Side-chain changes in a nanobody directed at ribosomal protein bS20

The nanobody covered a helical surface of small ribosomal subunit protein bS20 from Oribacterium, where lysines and arginines lay alongside an exposed phenylalanine. All structures and binding effects described here were computed, and none was measured. Residues are numbered sequentially along each chain, not by an antibody scheme.

Target sequence: MEERVLIMANIKSAKKRIQVAAQRNERNKAIRSEVKTYMKKVFTAVEAGDKATAETMLVKAQKKIAMARSKGIYKANNASRKISQIYTAVNKMQ

Starting nanobody: QVQLQESGGGLVQPGGSLRLSCAASGFTFSKAGMSWVRQAPGEGREWVSGIQAIGGYTDYADSVKGRFTIARDNVKNTLYLLMDSLKSDDTAVYYCAKDKGDLIGEIVSDYDSWGQGTQVTVSS

Predicted starting complex, target first:
Amino acid sequence: MEERVLIMANIKSAKKRIQVAAQRNERNKAIRSEVKTYMKKVFTAVEAGDKATAETMLVKAQKKIAMARSKGIYKANNASRKISQIYTAVNKMQ
Amino acid sequence: QVQLQESGGGLVQPGGSLRLSCAASGFTFSKAGMSWVRQAPGEGREWVSGIQAIGGYTDYADSVKGRFTIARDNVKNTLYLLMDSLKSDDTAVYYCAKDKGDLIGEIVSDYDSWGQGTQVTVSS
């Protein structure tokens, strides 16, 4: 097994990259969690028959999904699928 | 403790149908999002379909949309996958997966429990 040697001059740079990656991962996790929270608010309002709340939460959920897509957290297909899902749920309340 | 037990796999010809079942225990089934995830030989796990706890809303991977139907029975604590028009590309071990929450998981870490899997083989 070939031993990989880290140059001492790069240890400080590698530590910083690990910190930046960890901060990015926590932010992305928080953004995904917020998307799920707003999607849940839409579905909960639809289940309760509360159309006014459902429509309000639909707009907010769509904005959160679009933001997550712009940050690269969701690919375009994933974001479109999520938006279609919440719109379909609200539109069926008619 | 959470237990998930898949069944219903087997050998089928292309164009055939199978119904998979996943018996669940050790948690409040009706409050959890659930998914089917498959793994073909030598490949990573591929999400197939999911169903939310709230409202029973479902979603499908593009590769199975229109052919597969996910359902849940909250009285029997059982998750189902009805697979129609099976293709050789559907050959895989199919796992039942429990989401940490009540929606459909997107990444492996969103699931906190997995079954042991059931083999589906589609060959002529």
């Amino acid at each position: 097994m070939e031993e990989r040697v880290l140059i001492m001059a790069n240890i400080k740079s590698a530590k910083k990259r690990i910190q930046v990656a960890a901060q990015r991962n926590e932010r992305n996790k928080a953004i995904r969690s917020e998307v799920k929270t707003y999607m849940k608010k839409v579905f909960t309002a639809v289940e309760a028959g509360d159309k006014a709340t459902a429509e309000t939460m639909l707009v907010k959920a769509q904005k959160k999904i679009a933001m997550a897509r712009s940050k690269g957290i969701y690919k375009a297909n994933n974001a479109s699928r999520k938006i279609s899902q919440i719109y379909t749920a609200v539109n069926k309340m008619q | 403790q959470v237990q998930l037990q898949e069944s219903g796999g087997g050998l089928v010809q292309p164009g055939g149908s199978l119904r998979l079942s996943c018996a669940a225990s050790g948690f409040t089934f009706s409050k959890a999002g659930m998914s089917w995830v498959r793994q073909a030989p030598g490949e990573g796990r591929e999400w197939v379909s999911g169903i939310q706890a709230i409202g029973g809303y479902t979603d499908y991977a593009d590769s199975v949309k229109g052919r597969f139907t996910i359902a849940r029975d909250n009285v029997k604590n059982t998750l189902y996958l009805l697979m129609d028009s099976l293709k050789s590309d559907d050959t895989a071990v199919y796992y039942c997966a429990k989401d940490k929450g009540d929606l459909i998981g997107e990444i492996v870490s969103d699931y906190d429990s997995w079954g042991q899997g059931t083999q589906v083989t589609v060959s002529s």

In the starting model, the binder's CDR2 loop lay against target F43, joined by L103 from CDR3, while acidic binder residues paired with target R32, K36, K40, R81 and K82. This design was the first running best, and each variant was made from and compared with the running best of the time.

The mutation G55→N replaced a CDR2 glycine that grazed target E47. It was expected to lower affinity for the target. The variant could not be placed reliably, so crowding by the added side chain was only a possible explanation.

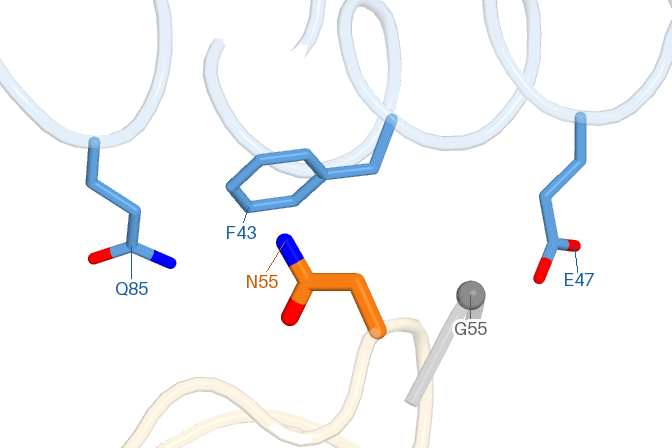
Binder G55→N, with the old residue in gray, the new in orange, and target F43, E47 and Q85 in blue. Dashes in these pictures mark polar contacts in a single prediction; a bond that most other predictions lack is treated as absent in the text.

D102→P removed a CDR3 aspartate that lay against target K40 and formed a salt bridge with it. The prediction classed it as affinity-reducing. No dependable complex emerged, but this version of the interface may have relied on the charge pair.

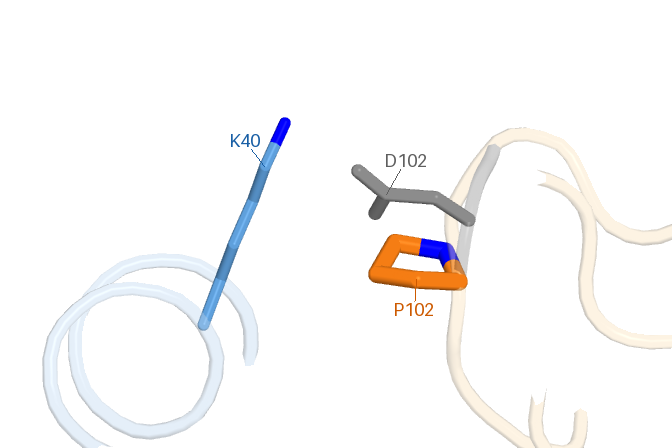
Binder D102→P beside target K40.

Q52→M + Y57→F + E106→F changed a glutamine that touched target F43 and hydrogen-bonded to Q85, a tyrosine resting on F43 and A89, and a glutamate paired with R32 and K82. The set was predicted to disfavor complex formation. Its binding geometry was uncertain, and lost polar contacts were a plausible cause.

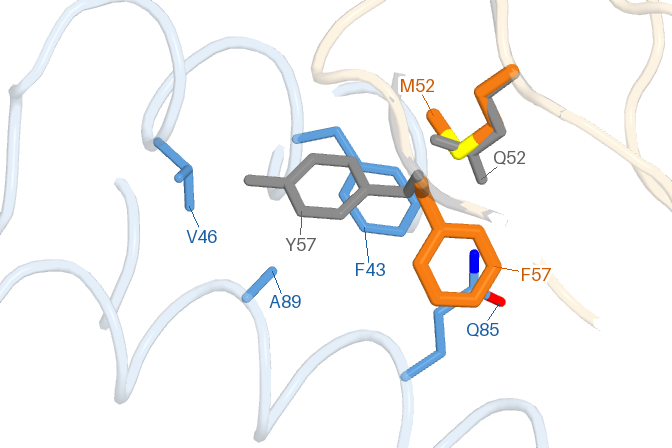
Binder Y57→F and Q52→M, overlaid on the earlier pose near target F43, Q85 and A89.

D102→Y exchanged the aspartate paired with target K40 for an aromatic residue. Affinity was expected to fall. The model settled on no clear arrangement, although tyrosine would have added bulk without replacing the charge.

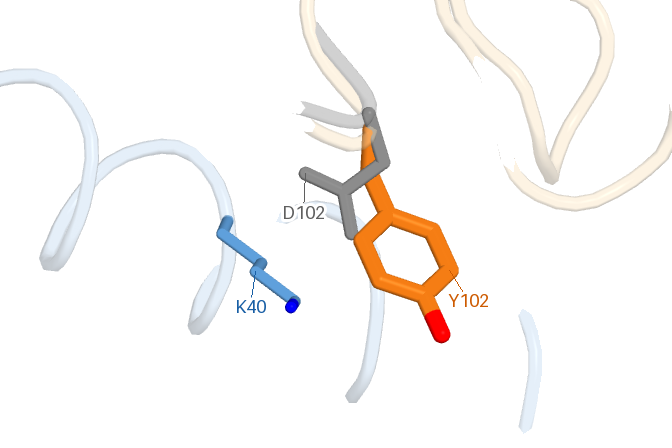
Binder D102→Y, overlaid on the earlier pose beside target K40.

Q52→W + I54→Y + D59→Q enlarged two residues on target F43, of which I54 also touched K40, and removed the acid paired with R81. The computed effect was affinity-reducing. Without a trustworthy structure, crowding could not be separated from loss of charge.

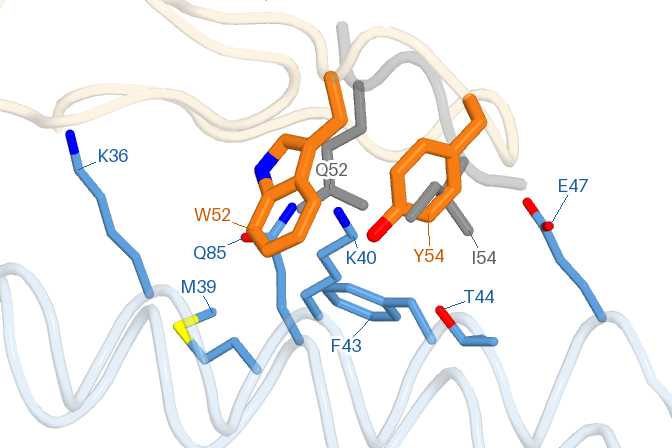
Binder I54→Y and Q52→W near target K40, F43, E47 and Q85.

I107→E put an acid in place of a CDR3 isoleucine that leaned on target R32. It was predicted to favor complex formation, and the variant became the running best. E107 itself only brushed target N78, but other contacts shifted. Binder E106 traded its salt bridge with K82 for one with R81 and came against N78, framework W47 met R81, and binder D59 lost its salt bridge to R81. The gain may have come from this rearrangement and from added negative charge near a basic surface.

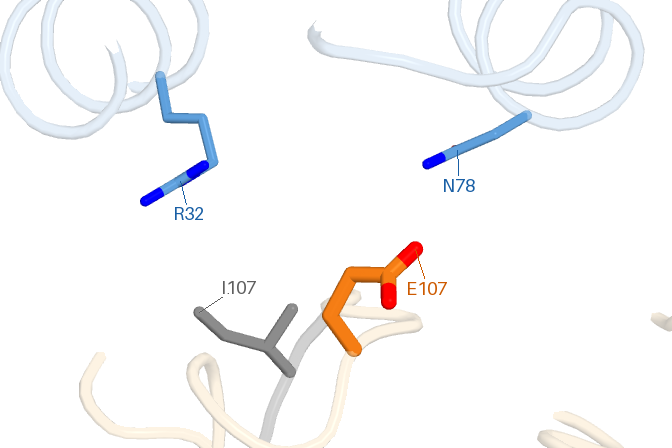
Binder I107→E with target R32 and N78.

E107→W replaced that glutamate, at the edge of target N78, with a large ring. It was expected to lower affinity sharply, and no reliable placement was found. Since glutamate outranked both isoleucine and tryptophan, the position seemed to suit charge better than hydrophobic bulk.

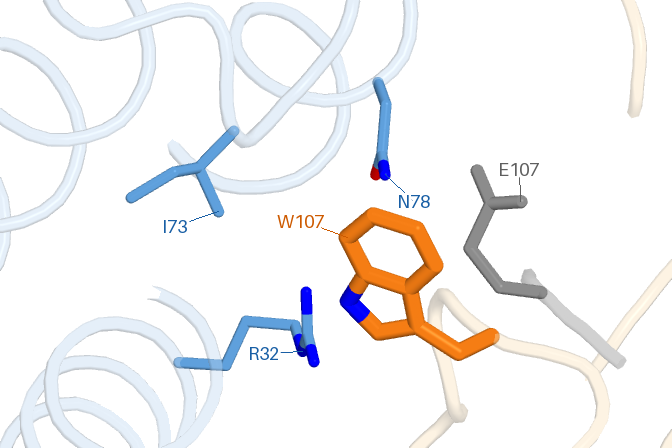
Binder E107→W, overlaid on the earlier pose near target R32, I73 and N78.

Y57→F + D102→K + E106→Q altered the ring on target F43 and A89 and the acids paired with K40 and R81. The prediction was strongly affinity-reducing. The complex was poorly defined, but losing two acids and setting a lysine near K40 probably spoiled the charge match.

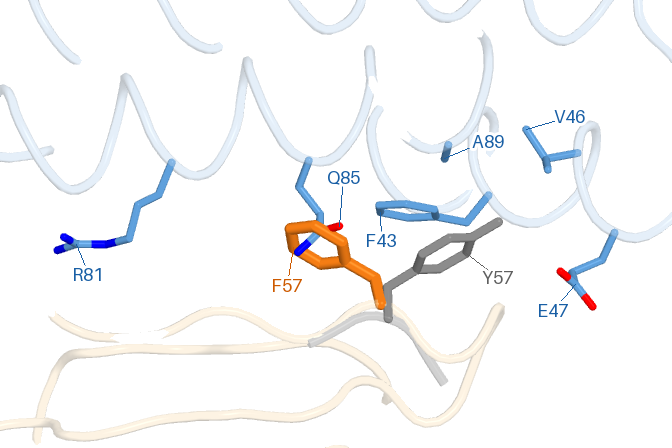
Binder Y57→F, overlaid on the earlier pose near target F43, Q85 and A89.

Y57→F + D59→G + D102→E changed the same ring, removed a side chain lying on target R81, and lengthened the acid facing K40. The combination was predicted to favor complex formation, and all three mutations were carried forward. F57 kept the contacts with F43 and A89, G59 grazed Q85, and E102 retained the salt bridge to K40. These contacts did not explain the gain, and no single mutation could be credited.

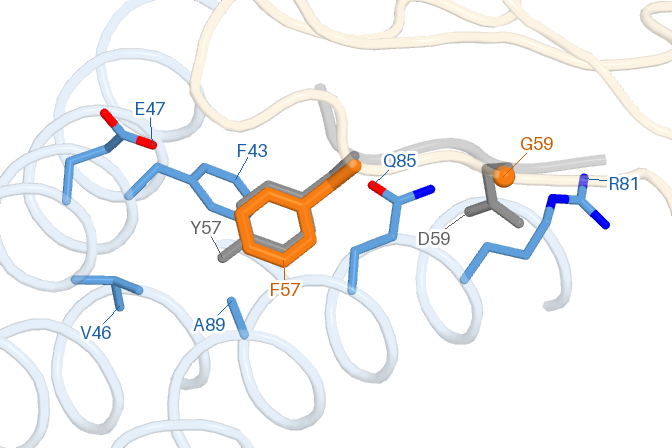
Binder Y57→F and D59→G near target F43, R81, Q85 and A89.

F57→W + L103→R + E106→W replaced the ring on target F43 and A89, a leucine nestled against K36, M39 and F43, and the acid bridging to R81. A large loss of affinity was expected. No convincing pose remained, perhaps because nonpolar packing and a charge pair were disturbed together.

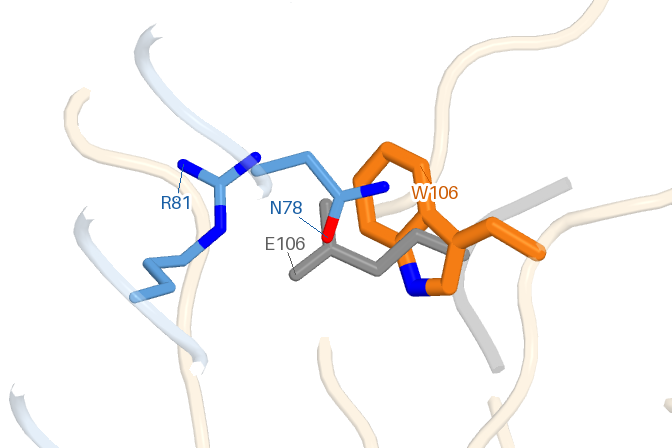
Binder E106→W, overlaid on the earlier pose beside target N78 and R81.

E102→P removed the glutamate paired with target K40. It was computed to be roughly affinity-neutral and was not kept. The proline rested against K40, and this packing may have offset the lost salt bridge. Proline had been unfavorable here in the starting design, which suggested that its effect depended on the rest of the interface.

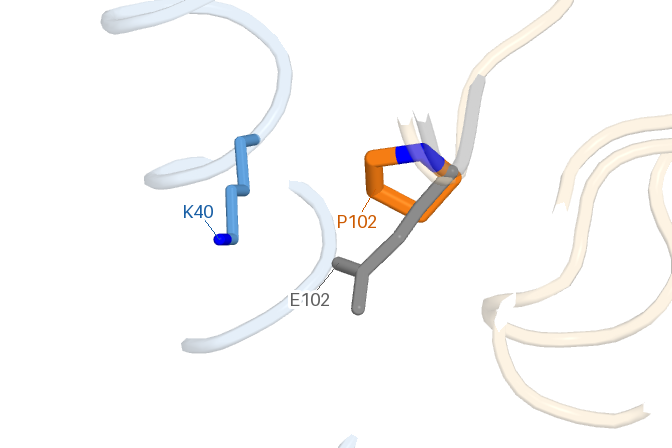
Binder E102→P beside target K40.

L103→R, now made alone, changed the leucine on target K36, M39 and F43. It was predicted to disfavor complex formation strongly. Although the variant had no dependable pose, a positive charge would plausibly fit badly on a nonpolar patch flanked by lysines.

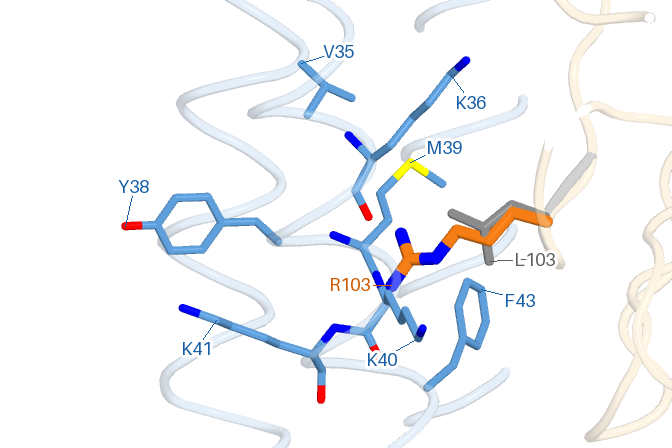
Binder L103→R, overlaid on the earlier pose near target K36, M39, K40 and F43.

G55→D + T58→V + E106→D changed two residues in light contact with target E47 and Q85, respectively, and shortened the acid on N78 and R81. Affinity was expected to drop steeply. The geometry was unresolved; D55 might have repelled E47, or D106 might have fallen short of R81.

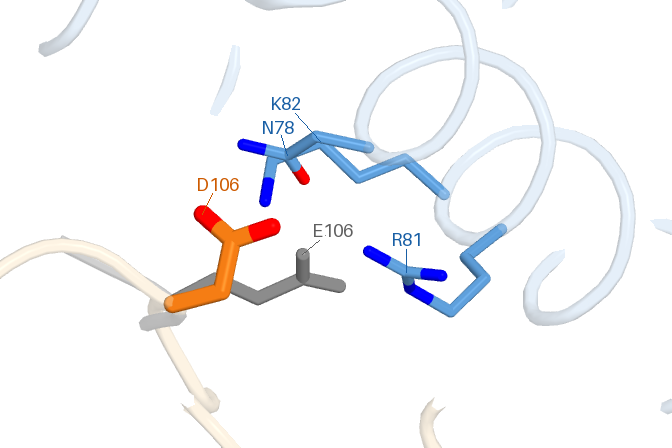
Binder E106→D, overlaid on the earlier pose near target N78, R81 and K82.

G101→Q + E106→F + D112→S changed the same acid on N78 and R81, plus two residues with no persistent target contact. The prediction marked the set as affinity-reducing. Q101 met target K36, F106 lay on R81 and K82, and binder I104 and E107 gained packing against Q85 and N78, respectively. However, the salt bridges from position 106 to R81 and from binder D110 to K36 were gone, and the added packing apparently did not compensate.

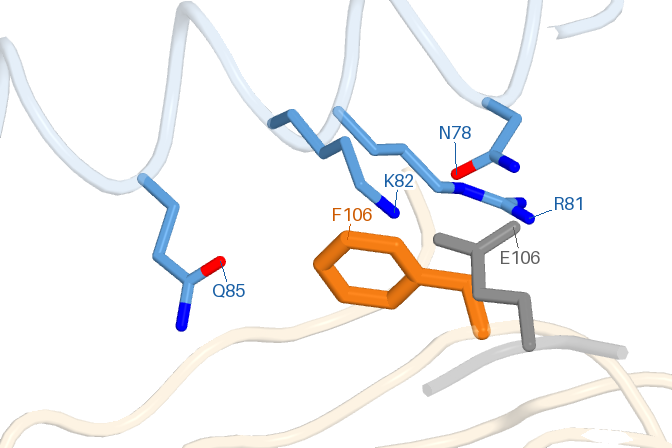
Binder E106→F with target N78, R81, K82 and Q85.

E102→T put a short polar residue in place of the partner of target K40. It was predicted to disfavor complex formation. Threonine scarcely reached K40, and so seemed to offer neither the charge pair of glutamate nor the packing of proline.

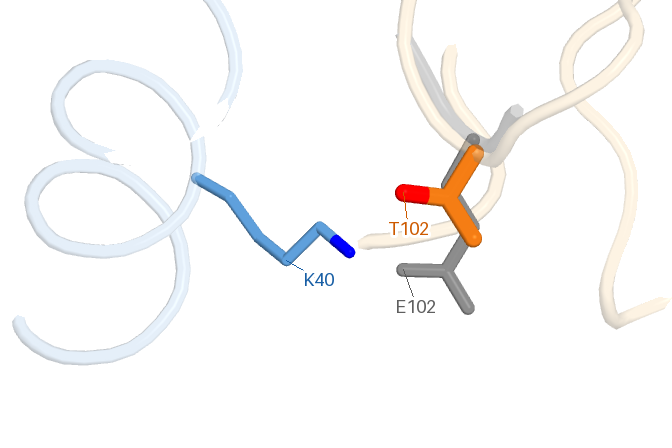
Binder E102→T beside target K40.

F57→V trimmed the ring on target F43 and A89 to a small branched side chain. It was expected to raise affinity, and the variant became the running best. Valine still touched F43 and lay against Q85 instead of A89. A compact hydrophobic group may have let CDR2 sit more comfortably against the helices.

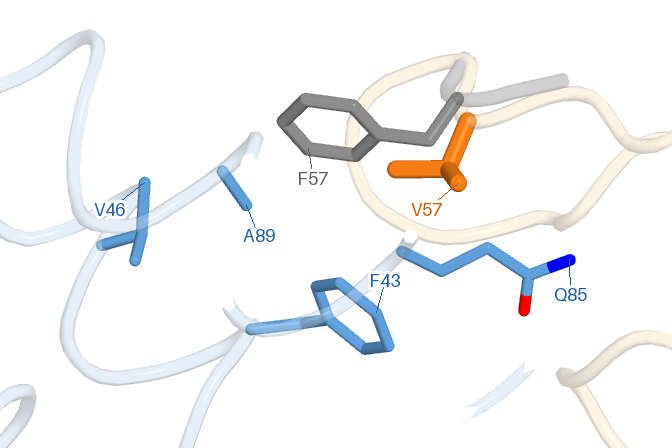
Binder F57→V with target F43, V46, Q85 and A89.

Q52→S + I54→S + L103→A shrank three residues on target F43, of which I54 also touched E47 and L103 touched K36. The computed effect was strongly affinity-reducing. The binder could not be positioned with confidence, probably because much of its cover over F43 had been removed at once.

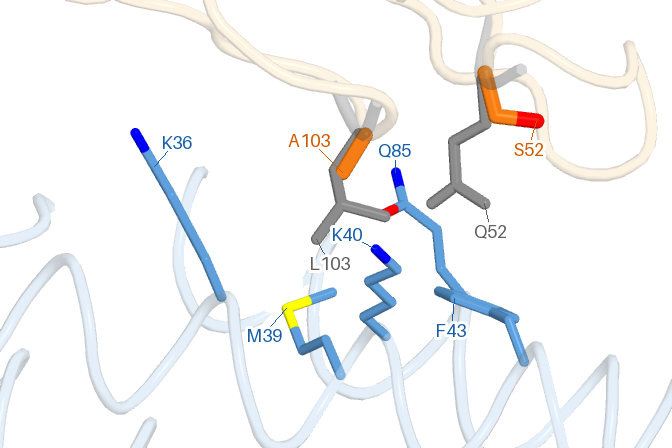
Binder L103→A and Q52→S, overlaid on the earlier pose near target K36, M39, F43 and Q85.

E106→K reversed the charge of the residue lying on target N78 and paired with R81. It was predicted to disfavor complex formation strongly. No credible arrangement emerged, and repulsion from R81 in place of a salt bridge was the likely reason.

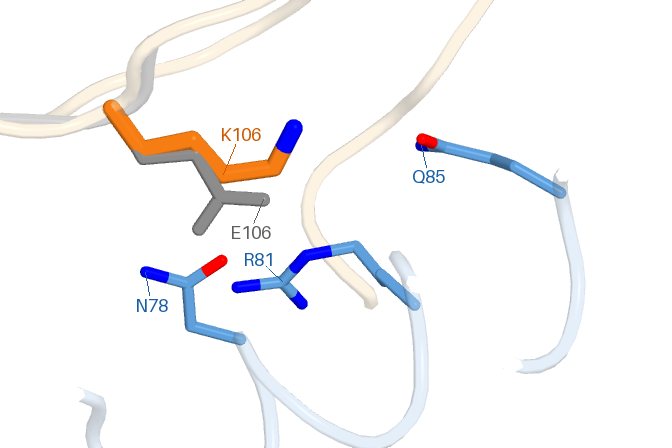
Binder E106→K, overlaid on the earlier pose near target N78, R81 and Q85.

The best design overall carried Y57→V + D59→G + D102→E + I107→E relative to the start. It ranked far above the starting nanobody in predicted binding, and its interface was modelled with moderate confidence.

Final nanobody: QVQLQESGGGLVQPGGSLRLSCAASGFTFSKAGMSWVRQAPGEGREWVSGIQAIGGVTGYADSVKGRFTIARDNVKNTLYLLMDSLKSDDTAVYYCAKDKGELIGEEVSDYDSWGQGTQVTVSS

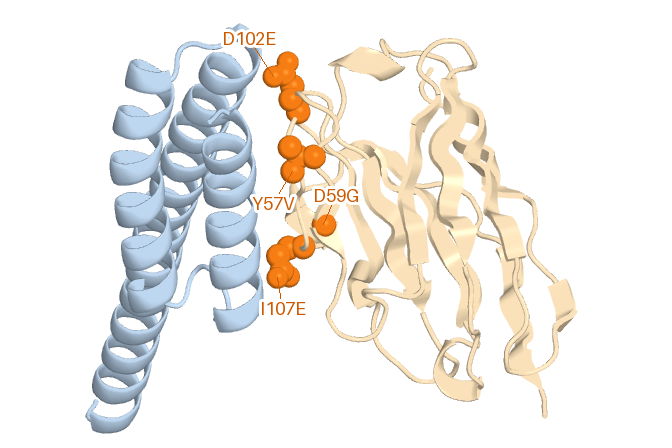
The final complex, with the target in pale blue, the binder in pale orange and the side chains that differ from the start as orange spheres.

Against this target, the predictions favored a binder that covered F43 with moderately sized side chains: Q52, I54, V57 and L103. Valine was preferred to phenylalanine at position 57, and leucine was much preferred to arginine at 103. Nearby, the backbone of binder G55 hydrogen-bonded to target E47, and both variants that replaced this glycine fared worse.

Around that patch, the predictions favored acids facing the target's basic residues: binder E106 and framework D62 at R81, where W47 also packed, D110 at K36, and E102 at K40, although proline could substitute at 102 in one background. Glutamate was also preferred at 107 despite little direct contact. The changes to avoid were positive charge at 103 or 106, hydrophobic bulk at 107, and combinations that removed E106 or shrank several of the side chains covering F43.